A glutamine on one of the target's helices sat at the heart of this binding site, with the binder's CDR2 gathered around it. The target was a DUF1858 domain-containing protein from Desulfobacter, possibly just one domain of it, and the binder was a 125-residue nanobody.

Target sequence: MTDKSENSSSTGAIEPGMTVLDIVSTYSATQEVFKRWDDKAGECICCNALFEPLETVSEKYNLDLSALVQELKKAADNCRNRINP

Starting nanobody: QVQLVESGGGSVQAGGSLRLSCAASGRTDHIFLMAWFRQAPGKERENVAVIFVATGIEYYAESVKGRFTISRDNAKNTVYLQMNSLKPEDTAVYYCAAIDVYYDSYGYLKQVLYWGQGTQVTVSS

Predicted structure:
């Protein structure tokens, strides 16, 4: 049953309070974004912070949260735009 | 429910190789990722490797990168961990994990983590 509770993850909005898992399970294209950001973090984000909110991830690894959110949003938008041309 | 069964653990000398297997059974249609974790005596359980089922994207802990390879057989719902160039510090109980992602009867997105029983890997110097 698809429904309105997925609004927190299905609207194409990516928010700092979402966990890494929330994001990568909703938008598969975001998996590659996290892989690229592993270099900046110094370790595997999806391995070590999968259940953490992006806010926590940015603090833990001293990452630019707004830049990370923007890249995640861009990946999510590209995925949707390509599914049904 | 998802059940995970590990196999392939054992004892090996440093520099050797082992291949772990983890077979998933039950309601496996919604498994989103599978992973290997390990726990050495007196230490916290740590992630070793992750594979995303649909995309096949792999992630590795830095301590195993280049030595361990995670892979998956979709037809059997089985994930493997090929461990090469083993070191004494790789000695641990290795656990398979899976995350199931589905919508419940109320329409809420649920993320459920399942664990296997663990398999011992011992690397002697």
């Amino acid at each position: 049953m698809t429904d309105k509770s997925e609004n927190s993850s299905s609207t194409g909005a990516i928010e700092p309070g979402m966990t890494v898992l929330d994001i990568v399970s909703t938008y598969s294209a975001t998996q590659e974004v996290f892989k690229r950001w592993d270099d900046k973090a110094g370790e595997c984000i999806c391995c070590n912070a999968l259940f953490e909110p992006l806010e926590t991830v940015s603090e833990k690894y001293n990452l630019d949260l707004s830049a990370l959110v923007q890249e995640l949003k861009k990946a999510a938008d590209n995925c949707r735009n390509r599914i049904n041309p | 429910q998802v059940q995970l069964v590990e196999s392939g653990g054992g004892s090996v000398q440093a520099g050797g190789s082992l291949r772990l297997s983890c077979a998933a059974s039950g309601r496996t249609d919604h498994i989103f990722l599978m992973a290997w974790f390990r726990q050495a005596p007196g230490k916290e359980r740590e992630n070793v490797a992750v594979i995303f089922v649909a995309t096949g994207i792999e992630y590795y802990a830095e301590s195993v990168k280049g030595r361990f390879t995670i892979s998956r057989d979709n037809a059997k719902n089985t994930v493997y961990l090929q461990m090469n160039s083993l070191k004494p510090e790789d000695t641990a109980v290795y656990y398979c994990a899976a995350i199931d992602v589905y919508y419940d009867s109320y329409g809420y997105l649920k993320q459920v983590l399942y664990w296997g029983q663990g398999t011992q890997v011992t690397v002697s110097s």

Every structure here was modelled, and every verdict on binding came from a prediction rather than an experiment. Residues are numbered sequentially along each chain, not by an antibody scheme.

That glutamine, Q31, was contacted by the binder's F52, T55, I57 and Y59. CDR2 also reached the target's K35 and, with framework residue N47, a loop bearing the target's C44, C46 and C47. CDR1 and CDR3 met the neighboring helical stretch from L21 to S25, and CDR3 also covered the target's loop residue F51. All substitutions were made in the binder, each round building on the best design so far.

## Round 1: positions 33, 52, 105 and 107

Together, L33→Y, F52→P, S105→G and G107→S were predicted to weaken binding. F52, in CDR2, had packed against the target's V24, Q31 and C46, while L33, in CDR1, only grazed its L50. The two CDR3 residues had no stable contacts. The variant could not be placed reliably on the target. Exchanging an aromatic ring for backbone-constraining proline was a plausible cause, though it was not tested alone.

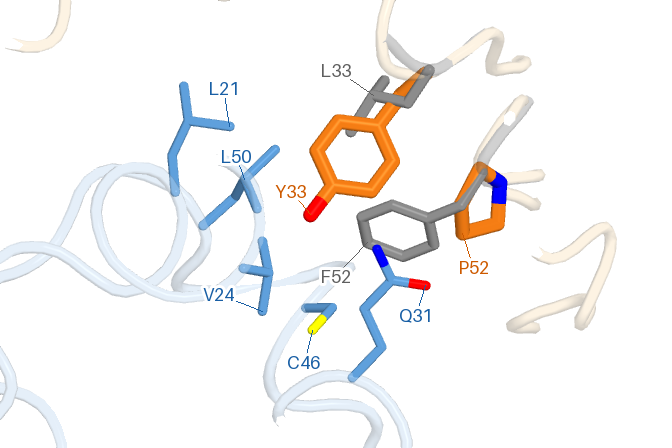
L33→Y and F52→P laid onto the earlier pose near target V24, Q31, C46 and L50, with old side chains gray, new ones orange and target residues blue. Only one of the repeated predictions is pictured each time, with dashes for its possible hydrogen bonds; the text counts only contacts that most of the models share.

## Round 2: position 32

F32→S was computed to be unfavorable. This CDR1 phenylalanine had rested on the target's L21, V24 and S25, and with serine the model found no convincing complex. A small polar side chain probably covered that largely nonpolar patch poorly.

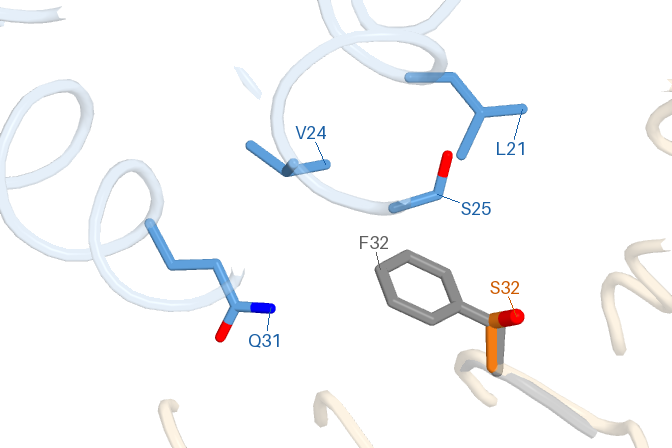
F32→S laid onto the earlier pose beside target L21, V24, S25 and Q31.

## Round 3: position 52

The prediction for F52→L was impaired binding. Leucine kept the position hydrophobic, yet no dependable pose emerged. The broad, flat ring may have fitted against the target's V24, Q31 and C46 in a way that a branched chain could not.

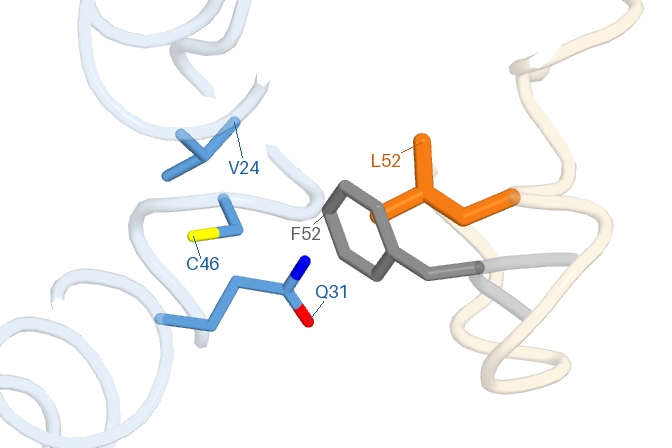
F52→L beside target V24, Q31 and C46.

## Round 4: positions 105 and 111

S105→R with Q111→W left predicted binding about the same. In CDR3, Q111 had packed on the target's L21 and hydrogen-bonded to D22. Tryptophan kept L21, gave up the bond and reached F51, while position 105 still made no lasting contact. The binder's L109 gained packing on target S25 and T26, and its I57 lost Q31. Gains and losses may have cancelled, and the starting design stayed in place.

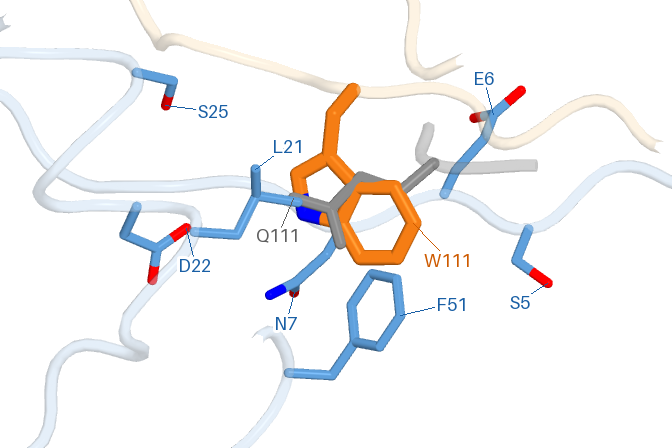
Q111→W near target L21, D22, S25 and F51.

## Round 5: position 106

Y106→S made no appreciable difference to computed binding and was not kept. Neither side chain at this CDR3 position engaged the target steadily, which likely explains why the ring was dispensable.

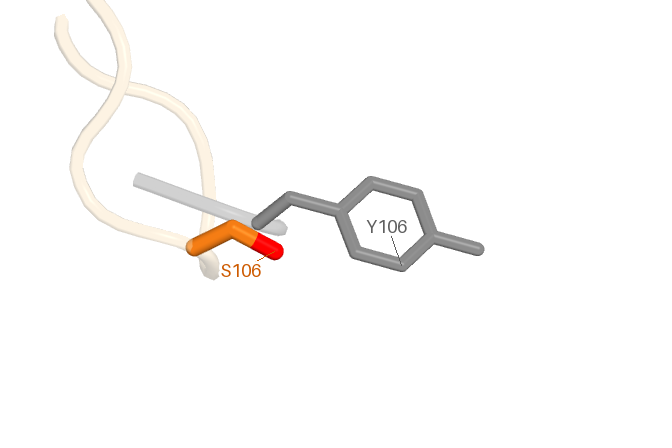
Y106→S, with the old binder laid onto the new pose and no target residue close enough to draw.

## Round 6: positions 33, 103, 106 and 107

Combining L33→N, Y103→R, Y106→M and G107→I was predicted to impair binding. Only L33 had touched the target, brushing its L50, so direct contacts did little to explain why the variant had no trustworthy pose. A polar residue at 33 or the loss of a flexible glycine might have disturbed the loops.

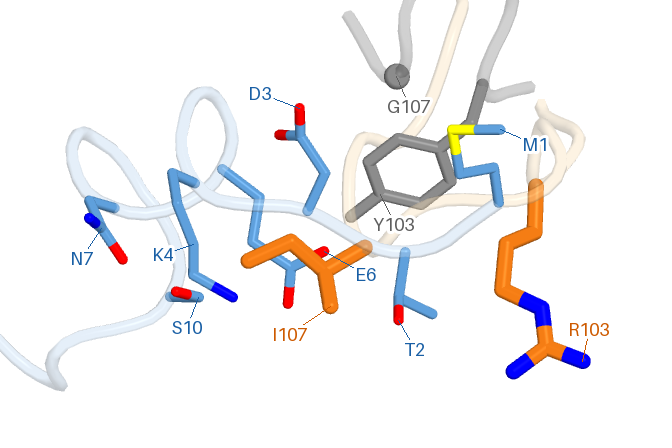
Y103→R and G107→I laid onto the earlier pose near the target's N-terminal residues, including M1, D3 and E6.

## Round 7: position 103

Y103→D was predicted to strengthen binding greatly, and the variant became the best design so far. Neither tyrosine nor aspartate held a steady contact from this CDR3 position, so the contacts did not explain the gain. An effect on loop shape or overall charge was possible.

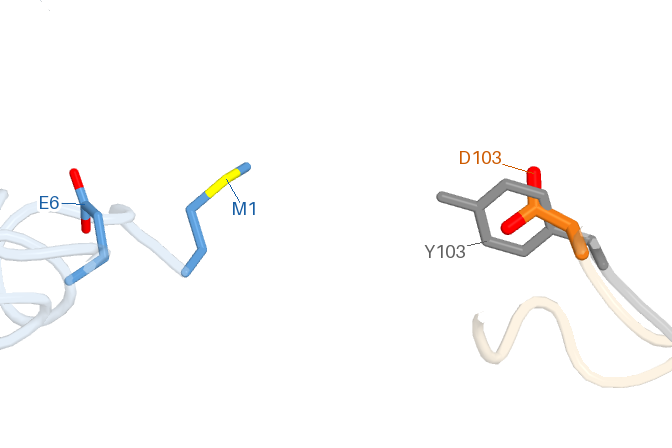
Y103→D with target M1 and E6.

## Round 8: positions 33 and 113

The pair L33→I and L113→V was computed to be favorable and was carried forward. Isoleucine packed on the target's L50, which leucine had only grazed. In CDR3, L113 had by then lost its steady contact with target F51, and valine restored it, although the binder's I99 lost its own. These β-branched side chains may have sat more snugly on the hydrophobic loop, but their contributions could not be separated.

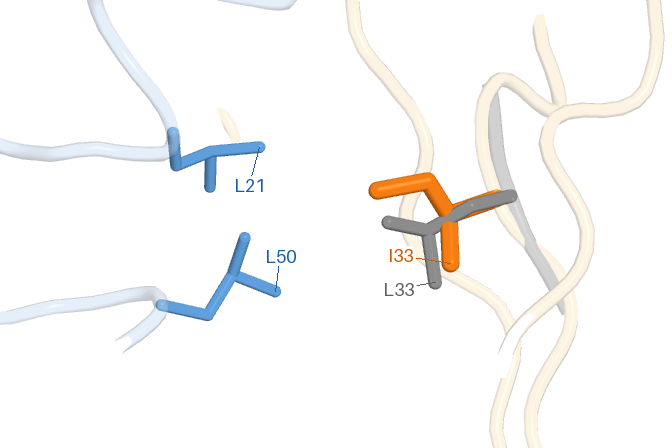
L33→I beside target L21 and L50.

## Round 9: positions 57 and 108

I57→V with Y108→R was predicted to weaken binding sharply. I57, in CDR2, had lain against the target's Q31 and E32, whereas Y108, in CDR3, had no regular partner. The model could not settle on a complex. Valine is one carbon shorter than isoleucine and may have fallen short of the helix, though the arginine could also have contributed.

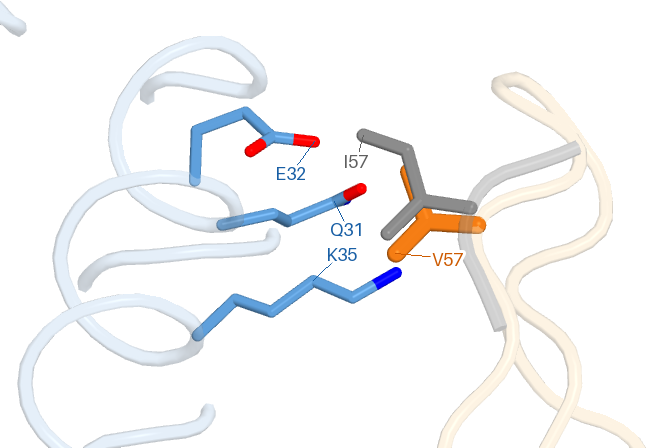
I57→V near target Q31, E32 and K35.

## Round 10: positions 52, 58, 59 and 113

The set F52→G, E58→L, Y59→W and V113→F was computed to be strongly unfavorable. F52 had packed on the target's V24 and Q31, V113 on its F51, and the backbone of E58 had bonded to its K35. Y59 had hydrogen-bonded to the backbone of target Q31 and K35 while packing on F34, K35, C44 and C46. No reliable pose remained, perhaps because one ring was removed while larger ones were introduced elsewhere.

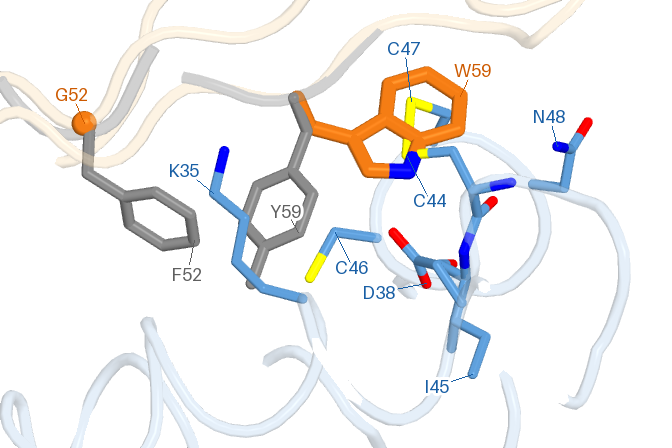
Y59→W and F52→G laid onto the earlier pose near target K35, D38, C44, C46 and C47.

## Round 11: positions 57 and 109

A large drop in predicted binding followed I57→V and L109→I. The binder's L109, in CDR3, had only skimmed the target's S25 and T26, while I57 had packed on its Q31 and E32. Again the complex could not be modelled with confidence, and the valine shared with round 9 was the likelier cause.

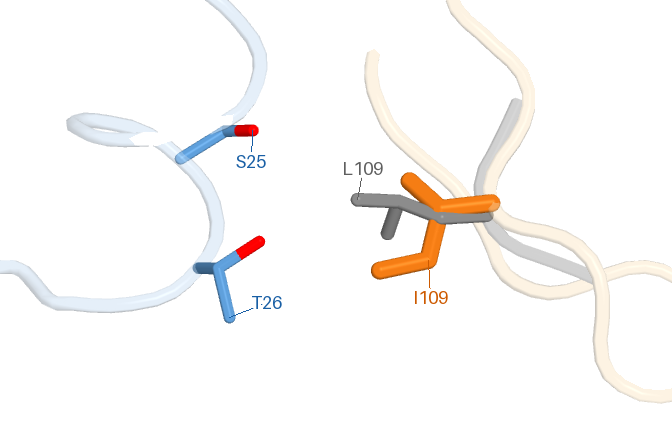
L109→I laid onto the earlier pose beside target S25 and T26.

## Round 12: positions 32 and 58

F32→L and E58→I together were predicted to improve binding, and both were kept. Leucine retained the target's S25 but not the ring's contacts with L21 and V24. Position 58 still bonded to target K35 through its backbone, which needs no particular side chain. With packing reduced, the contacts did not account for the gain. Read alongside round 2, the result suggested that position 32 needed some nonpolar bulk, but not necessarily a ring.

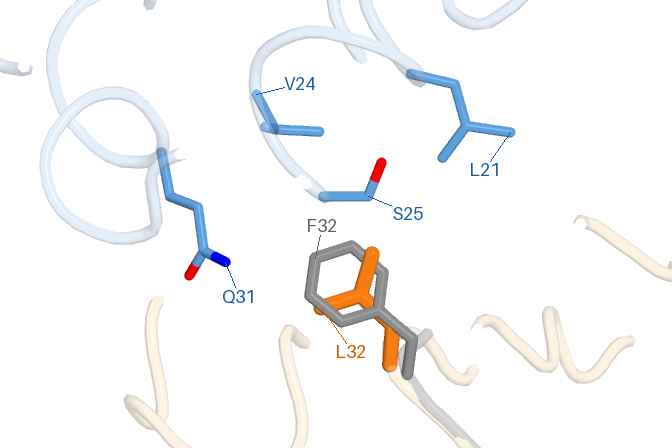
F32→L beside target L21, V24, S25 and Q31.

## Round 13: position 57

On its own, I57→V was predicted to impair binding severely. Where isoleucine had packed against the target's Q31 and E32, valine made only glancing contact. In this background a single carbon evidently mattered, probably by reaching the nonpolar stems of those polar side chains.

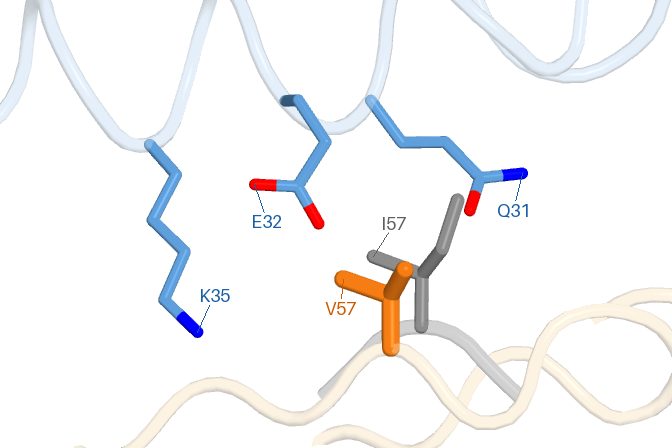
I57→V alone, facing target Q31, E32 and K35.

## Round 14: positions 33, 54, 102 and 113

I33→L, A54→E, Y102→W and V113→M jointly were predicted to strengthen binding, giving a new best design so far. Restoring leucine loosened the contact with the target's L50, and neither 54 in CDR2 nor 102 in CDR3 touched the target steadily before or after. Methionine kept the packing on target F51, and the binder's I99 regained it. Fuller coverage of that ring may have helped, but no substitution was isolated.

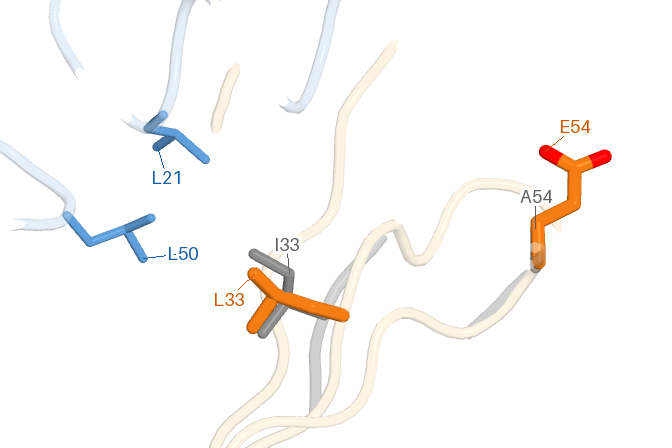
I33→L and A54→E, with target L21 and L50.

## Round 15: positions 57 and 109

With I57→V and L109→R, computed binding was essentially unchanged, and neither was adopted. This time valine kept the packing on the target's Q31 and E32. Arginine hydrogen-bonded to target S25 and T26, whose hydroxyl-bearing surface leucine had only brushed. Those bonds may have offset a cost, or the substitutions from round 14 may have made valine tolerable.

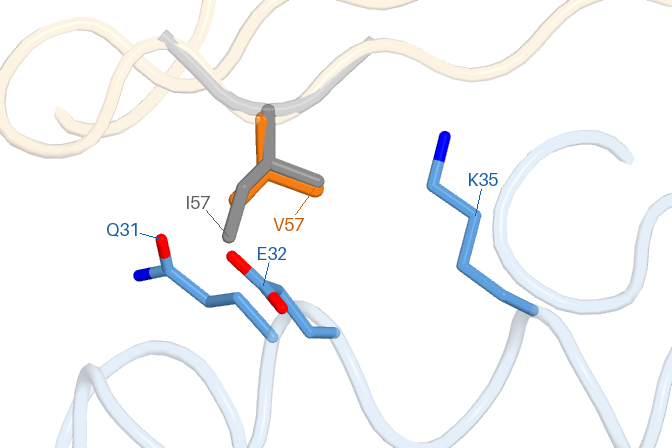
I57→V beside target Q31, E32 and K35.

## Round 16: positions 52 and 59

F52→M plus Y59→W was computed to be highly unfavorable. Methionine preserved the contacts with the target's V24 and Q31. Y59 had bonded to the backbone of target Q31, F34 and K35, and tryptophan lost those bonds and the F34 packing, although it bonded to D38 and reached C47. The larger ring may have fitted poorly, or methionine may have been a weak stand-in for phenylalanine.

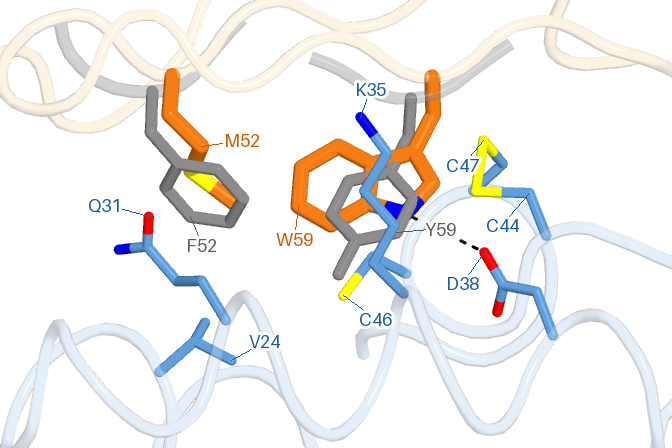
Y59→W and F52→M among target V24, Q31, K35, D38 and the cysteine loop.

## Round 17: positions 50, 57, 58 and 59

V50→L, I57→Q, I58→L and Y59→M, all in CDR2, had little net effect on predicted binding and were not kept. Leucine at 50 packed on the target's C46 and C47, which valine had just touched. Q57 kept target Q31, dropped E32 and bonded to K35, and L58 kept the backbone bond. M59 packed on target Q31, C44 and C46 without tyrosine's hydrogen bonds. Elsewhere, the binder's T55 gained packing on Q31, its N47 lost a bond to the backbone of target C47, and its V101 left S25. These trades apparently balanced.

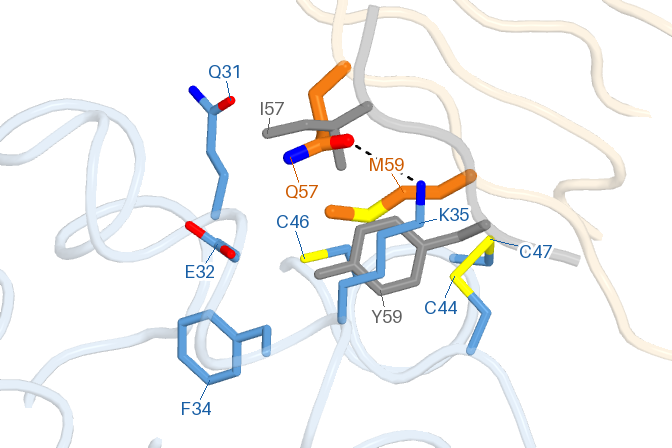
Y59→M and I57→Q near target Q31, E32, K35, C44 and C46.

## Round 18: positions 59 and 109

Predicted binding held roughly level with Y59→M and L109→S, so neither was retained. Methionine packed on the target's K35, C44 and C46 but made no hydrogen bonds, and serine lost leucine's faint contact with target S25 and T26. Tyrosine's bonds therefore seemed dispensable here, making their loss an unlikely sole explanation for round 16.

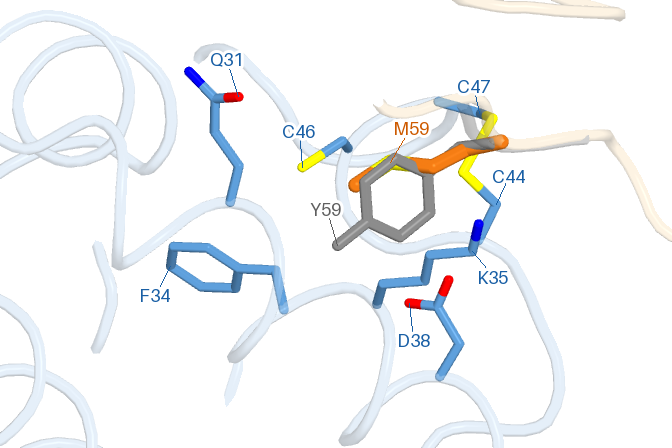
Y59→M near target Q31, K35, C44 and C46.

## The resulting design

The best design overall came from round 14. It differed from the start by F32→L, A54→E, E58→I, Y102→W, Y103→D and L113→M, and was predicted to bind far more strongly, with a confidently modelled interface.

Final nanobody: QVQLVESGGGSVQAGGSLRLSCAASGRTDHILLMAWFRQAPGKERENVAVIFVETGIIYYAESVKGRFTISRDNAKNTVYLQMNSLKPEDTAVYYCAAIDVWDDSYGYLKQVMYWGQGTQVTVSS

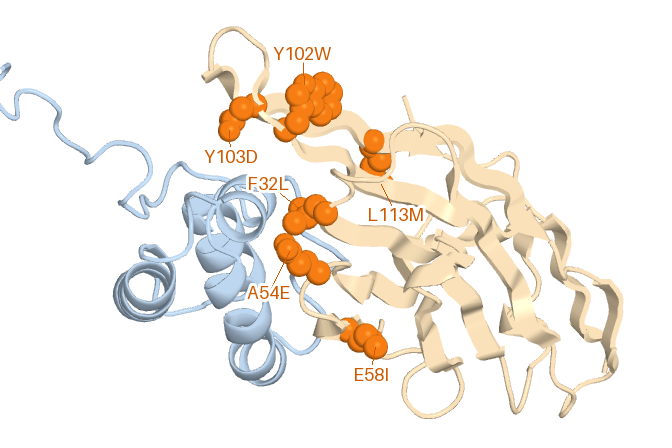
The whole final complex, with the target pale blue, the binder pale orange and side chains that differ from the start as orange spheres.

## What this target wants

The predictions favored a CDR2 fitted closely around the target's Q31. That meant phenylalanine at binder position 52 against V24 and Q31, and isoleucine at 57 against Q31 and E32. Position 58 bonded to target K35 through its backbone and accepted different side chains. Position 59 suited tyrosine, or the flexible methionine, packed between target K35 and the cysteine loop. The binder's T55 and N47 added hydrogen bonds but were never varied.

On the other side of the site, the models favored nonpolar side chains: leucine at binder position 32 on target S25, and methionine at 113 beside I99 on target F51. The binder's V101 and Q111 completed the cover of target L21, D22 and S25. Aspartate at binder position 103 gave the clearest single predicted gain, despite having no steady contact.

The predictions argued against serine at 32, against replacing F52, and against valine at 57, which was tolerated only in a later background alongside R109. Tryptophan at 59 was also suspect, although it only ever appeared with a substitution at 52.